Side-chain edits to a nanobody against BolA

The target was the cell division protein BolA from Oceanospirillales, possibly a single domain of it. The binding site spanned a helical face, a strand and nearby loops.

Target sequence: MSSADIQALLEKEFPGSEITIEEGYHNEIEVVSEAFEGKSAVKRQQMVYKPLTELITGGTVHAVKISALTPAEKN

Starting nanobody sequence: QLQLVESGGGLVQAGGSLRLSCTASGSAAVMGWFRQGPGKEREFVAVIWVVDGVAYYVDSVKGRFTISRDNAKNTLYLQMNSLKSEDTAVYYCAAALRTGLIPFGYWGKGTRVTVSS

This is the structural model for those sequences.
Amino acid sequence: MSSADIQALLEKEFPGSEITIEEGYHNEIEVVSEAFEGKSAVKRQQMVYKPLTELITGGTVHAVKISALTPAEKN
Amino acid sequence: QLQLVESGGGLVQAGGSLRLSCTASGSAAVMGWFRQGPGKEREFVAVIWVVDGVAYYVDSVKGRFTISRDNAKNTLYLQMNSLKSEDTAVYYCAAALRTGLIPFGYWGKGTRVTVSS
């Protein structure tokens, strides 16, 4: 799973968002978007996971950690 | 020490259906199905959040497969309809204990599905 592929999918799903991806044993993904306003933590995780479903693979190494914030929560 | 046991695999002709089951020995927050075809990497099939039943699927199975869960029995299901030869794989049940991080840390042994043409 490439950071560029993740970035492109997230930019399409969340236009105008700020996206930070740290590659590693777990891909750590931060998305900052107004789309998360009023959404629970679980719902936000689901919203970010959805566009990534075809890129996420199983196994002992593959995982994602998702942080989904509004611009106000970031600042 | 969450244990996951899959069942329901077998041989089926193309166009047929199978229902896979996965019984968990305890509670999980997120559960899913993965599969590994001959000579291929393990790939994502479907995921479900236990709290609200929201589910997502890989595009190649959308409209044909349904993930569901019986919370009282701690059992995850995968209903597979309109099966194709490319669905031939070992299917693995997977689980995560927390929703804030989705490394599936618990895996079953797998159940084999063979779709003949």

Numbering runs sequentially along each chain, without an antibody scheme. All structures and outcomes were predictions, with no experimental measurements behind them. Each variant was compared with the baseline, the best design up to that point.

When the binder was edited to carry lysine in place of Pro103, it was predicted to bind more strongly, and this variant became the baseline. Proline had rested against target His26 and Ala63, whereas lysine touched only Ala63. Binder Leu101 picked up the His26 contact, binder Thr99 gained a hydrogen bond to target Gln45, and binder Asp59 lost its bond and packing with target Glu54. Removing the rigid proline may have let the loop settle differently.

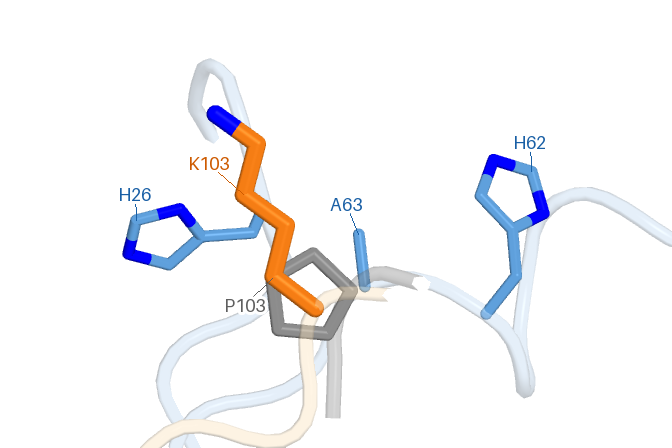
Lysine (new, orange) in place of Pro103 (old, gray), with target His26, His62 and Ala63 in blue. In every panel, a dashed line is a polar contact in that particular model; the discussion ignores those that don't recur across predictions.

With isoleucine present in place of Phe104, the binder's modelled hold loosened, and the edit was dropped. The main chain of Phe104 had hydrogen-bonded to that of target His62, which isoleucine only grazed. A smaller side chain, branched close to the backbone, probably seated this part of the loop less well than an aromatic ring.

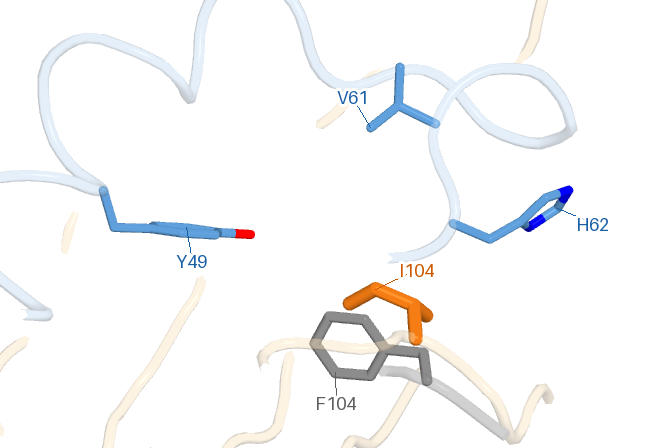
Isoleucine in place of Phe104, with target Tyr49, Val61 and His62.

The binder with threonine in place of Val54 was predicted to outbind the baseline and replaced it. Both residues lay against target Gln46. Threonine keeps valine's branched shape but adds a hydroxyl, which plausibly suited the polar glutamine. Elsewhere, binder Glu41 met target Gly58, while binder Val47 and Tyr56 parted from target Tyr49 and Thr53, respectively.

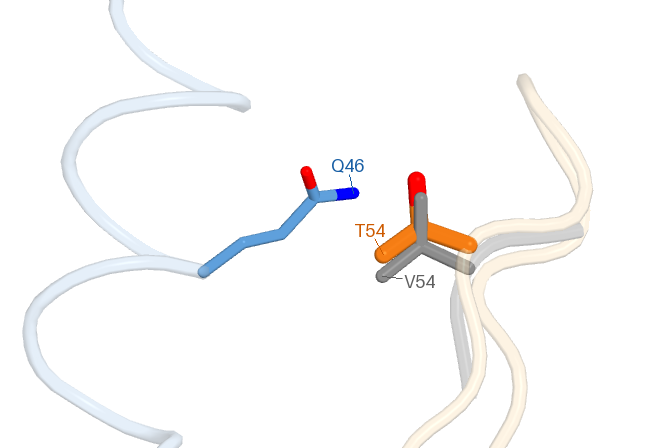
Threonine in place of Val54, with target Gln46.

When the binder carried glutamate in place of Leu101, its computed affinity fell sharply, and leucine stayed. Leucine had contacted target His26 and Lys65; glutamate kept only Lys65, without forming a salt bridge. Among other shifts, hydrogen bonds from binder Thr99 to target Gln45 and from binder Arg42 to target Gly58 disappeared. The carboxylate may have been costly to draw out of water without a well-placed partner.

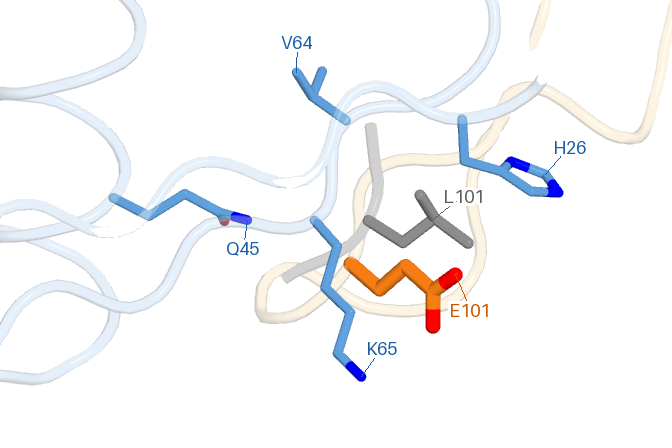
Glutamate in place of Leu101, with target His26, Gln45, Val64 and Lys65.

In comparison to the baseline, the binder carrying histidine in place of Asp52 showed a large loss of predicted affinity and was discarded. Aspartate's hydrogen bond to target Gln46 gave way to a contact with target Val42, and binder Gly100 lost its main-chain bond to target Ile66. The bulkier ring seemed a poor substitute for a compact, charged acceptor.

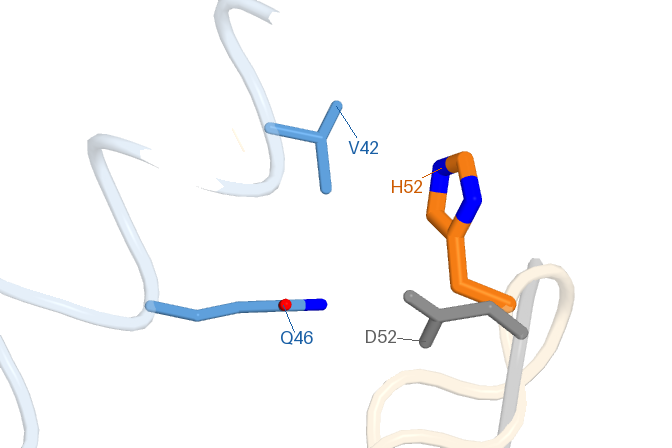
Histidine in place of Asp52, with target Val42 and Gln46.

Edited to carry asparagine in place of Phe104, the binder was expected to bind far less strongly, so phenylalanine remained. The variant could not be placed reliably on the target, leaving the fate of the main-chain bond to target His62 unknown. The result was consistent with a need for a large ring here, though no contacts could confirm it.

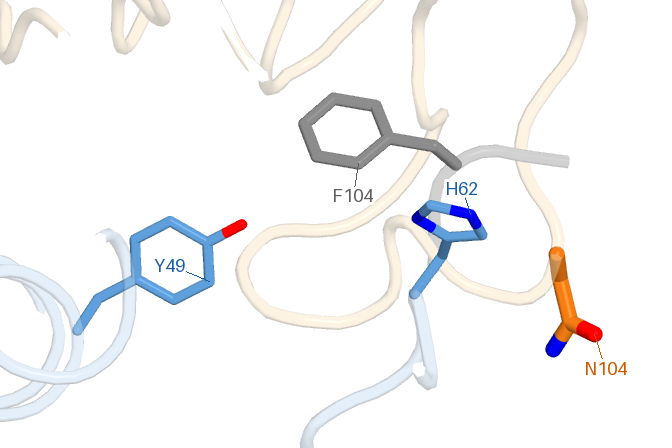
Asparagine in place of Phe104, overlaid on the earlier design's pose, with target Tyr49 and His62.

With serine in place of Thr54, the predicted hold loosened greatly, and the edit was rejected. Serine hydrogen-bonded to target Gln46 but gave up threonine's packing against it. Binder Tyr56 also lost its bond to the Gln46 backbone, and binder Gly100 its bond to target Ile66. Threonine's methyl group apparently supplied a fit that a hydroxyl alone could not.

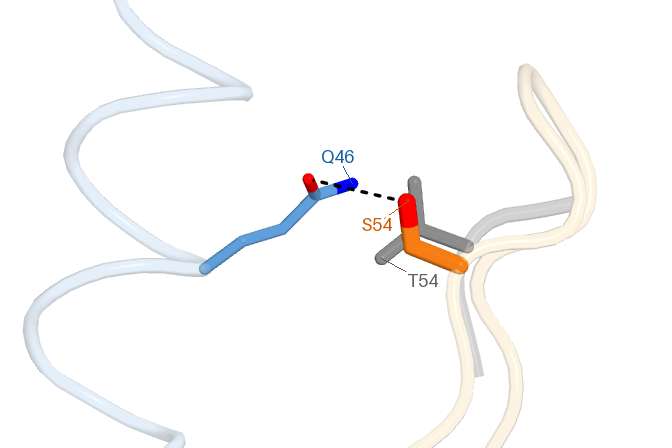
Serine in place of Thr54, with target Gln46.

The binder with tryptophan in place of Phe104 outbound the baseline in the predictions and was carried forward. The main-chain bond to target His62 was exchanged for a hydrogen bond to target Tyr49. Tryptophan offers aromatic bulk together with a ring NH donor, a combination that may explain its advantage over phenylalanine, isoleucine and asparagine.

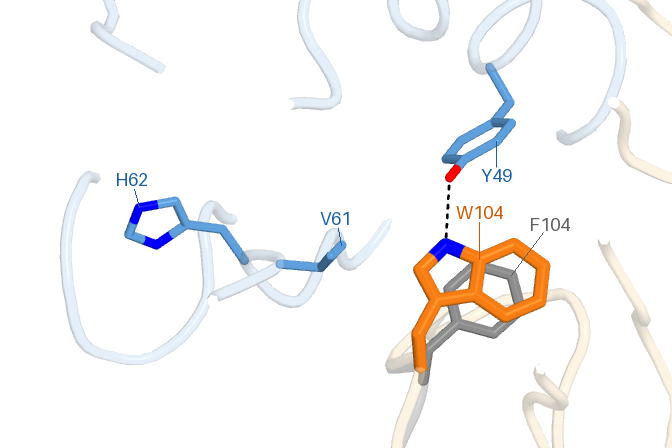
Tryptophan in place of Phe104, with target Tyr49, Val61 and His62.

When the binder carried serine in place of Asp52, its modelled affinity fell steeply, and aspartate was retained. Serine still hydrogen-bonded to target Gln46, so that bond alone was insufficient. Binder Asp59 also came close to the like-charged target Glu54. Taken with the histidine variant, this suggested that aspartate's charge or geometry mattered.

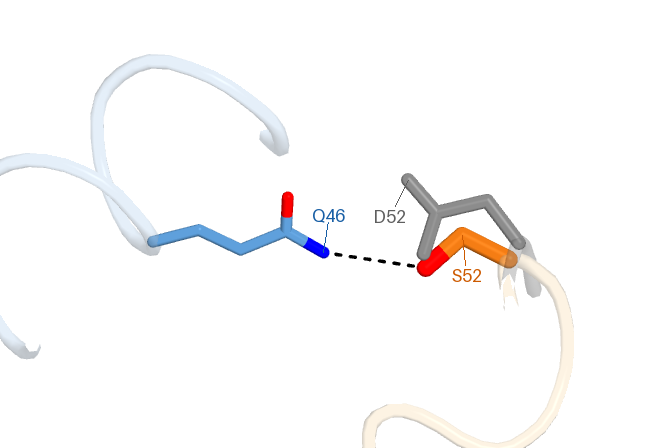
Serine in place of Asp52, with target Gln46.

Compared with the baseline, the binder carrying lysine in place of Leu101 showed essentially no change in predicted affinity and was not adopted. Lysine preserved the contacts with target His26 and Lys65, presumably because its long hydrocarbon stem could stand in for leucine.

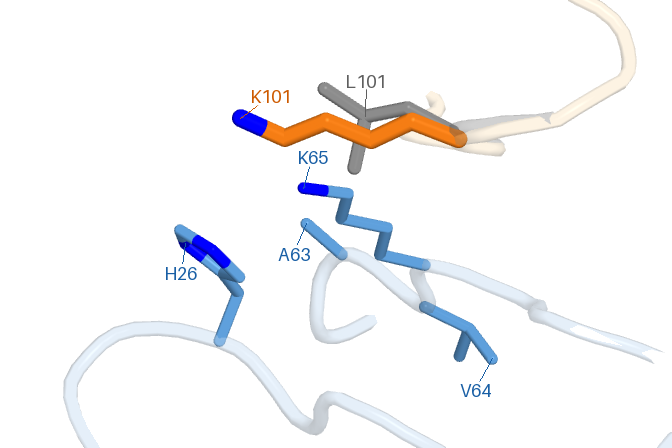
Lysine in place of Leu101, with target His26, Ala63, Val64 and Lys65.

Edited to carry histidine in place of Leu101, the binder was predicted to bind about as strongly, and the baseline stood. Histidine touched target Lys65 but no longer His26. That contact therefore looked dispensable, and its loss was unlikely to explain the earlier glutamate result.

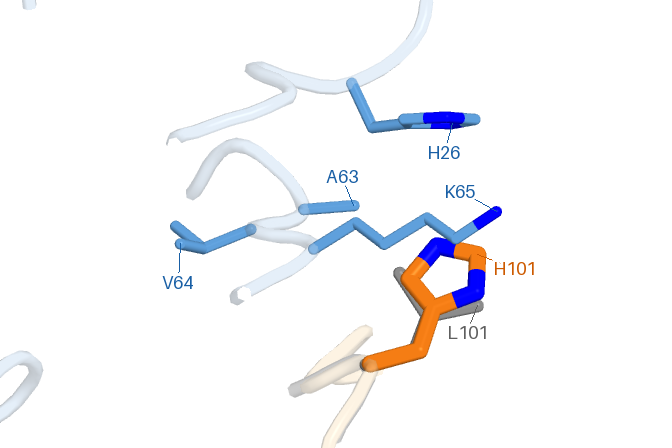
Histidine in place of Leu101, with target His26, Ala63, Val64 and Lys65.

With aspartate in place of Gly100, the computed hold tightened, giving a new baseline. The main-chain hydrogen bond to target Ile66 persisted and nothing new formed, so the contacts did not explain the gain. Replacing flexible glycine may have steadied the loop against the target strand.

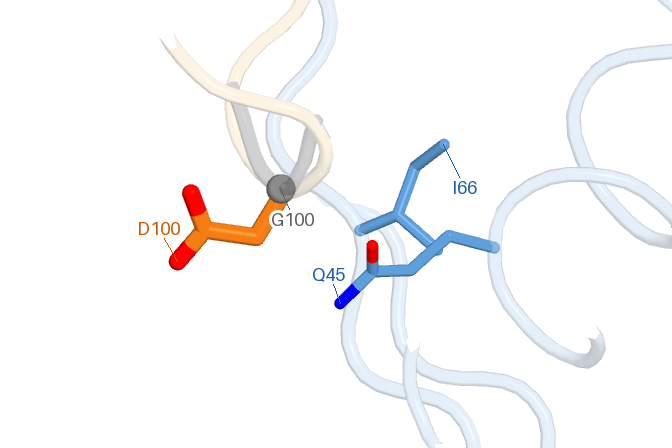
Aspartate in place of Gly100, with target Gln45 and Ile66.

The binder with phenylalanine in place of Tyr56 roughly matched the baseline in predicted affinity, and tyrosine stayed. Removing the hydroxyl eliminated the bond to the backbone of target Gln46, but the ring still lay against Gln46 and Lys50. Ring packing thus appeared to matter more than that bond.

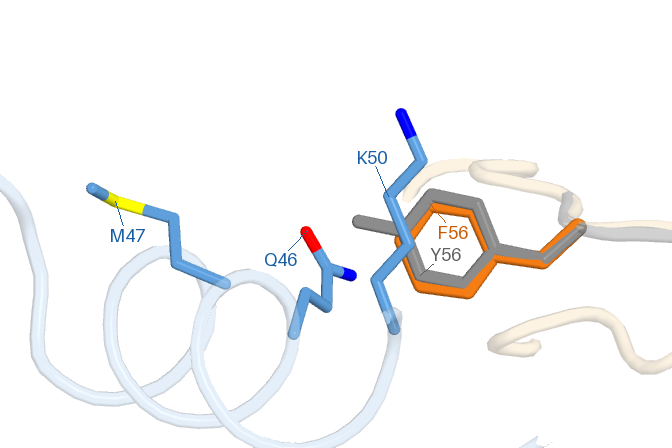
Phenylalanine in place of Tyr56, with target Gln46, Met47 and Lys50.

When the binder carried valine in place of Lys103, its expected affinity held about steady, and lysine was kept. Both side chains rested on target Ala63. That such different residues fared alike suggested the earlier gain here came from removing proline rather than adding charge.

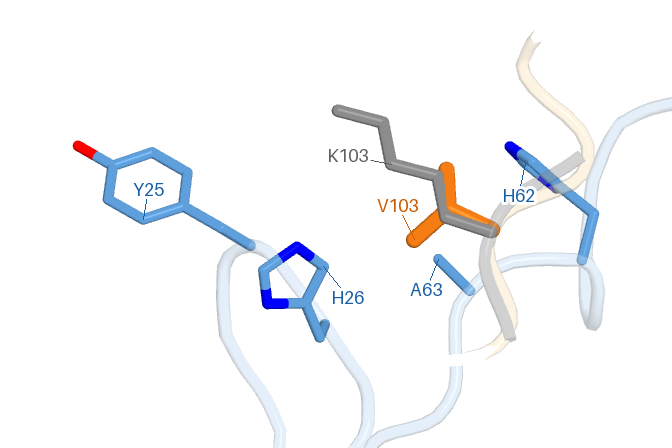
Valine in place of Lys103, with target Tyr25, His26, His62 and Ala63.

Relative to the baseline, the binder carrying leucine in place of Ile102 showed a loss of modelled affinity and was set aside. Both isomers contacted target Tyr49 and made a main-chain bond to target Val64, leaving the loss unexplained by contacts. Isoleucine's branching may better support an extended backbone beside the strand.

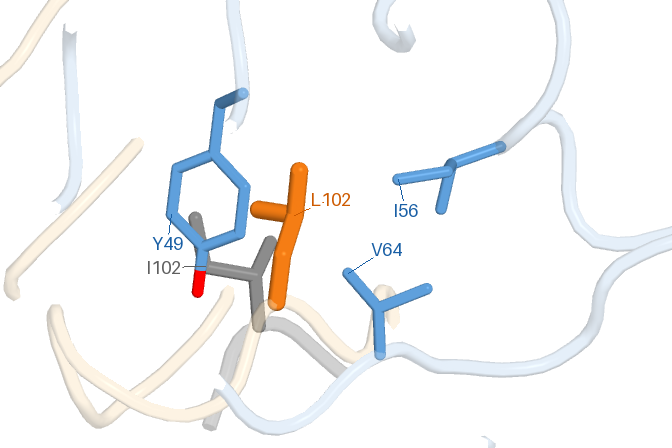
Leucine in place of Ile102, with target Tyr49, Ile56 and Val64.

Edited to carry isoleucine in place of Leu101, the binder was predicted to bind about as strongly as before, and the baseline was unchanged. Isoleucine maintained the contacts with target His26 and Lys65, in keeping with a position tolerant of varied shapes.

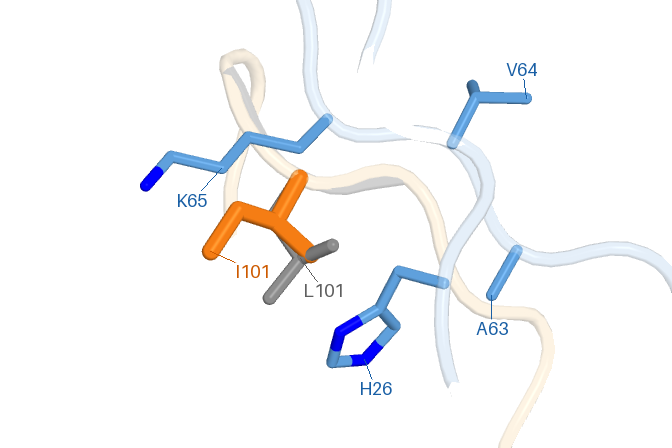
Isoleucine in place of Leu101, with target His26, Ala63, Val64 and Lys65.

The best design combined threonine in place of Val54, aspartate in place of Gly100, lysine in place of Pro103 and tryptophan in place of Phe104. It was predicted to bind far better than the starting nanobody, and its interface was modelled with confidence.

Final sequence: QLQLVESGGGLVQAGGSLRLSCTASGSAAVMGWFRQGPGKEREFVAVIWVVDGTAYYVDSVKGRFTISRDNAKNTLYLQMNSLKSEDTAVYYCAAALRTDLIKWGYWGKGTRVTVSS

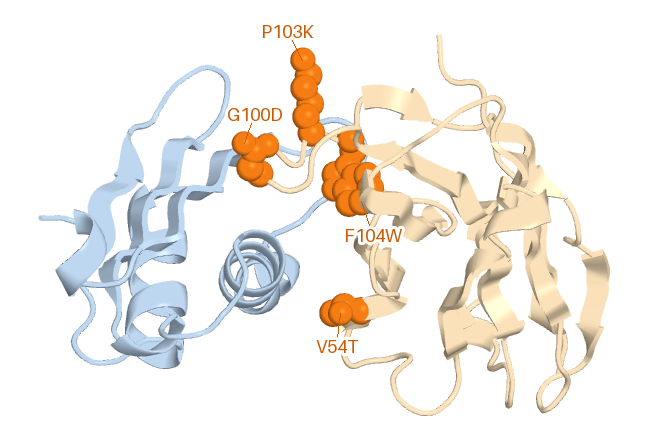
The final complex, with the target in pale blue, the binder in pale orange and side chains that differ from the start as orange spheres.

Around target Gln46, the predictions favored a binder with aspartate at 52, the branched, polar threonine at 54 and an aromatic ring at 56. Along the target strand, they favored main-chain pairing from binder Asp100 and Ile102 to Ile66 and Val64, with binder Trp104 bonding to target Tyr49 and resting on Val61. Binder Phe34, Phe44, Trp49 and Thr99 completed the interface but were never varied. Position 101 accepted leucine, isoleucine, lysine or histidine, and 103 accepted lysine or valine. The predictions disfavored histidine or serine at 52, serine at 54, glutamate at 101, leucine at 102, proline at 103 and the smaller, nonaromatic isoleucine or asparagine at 104.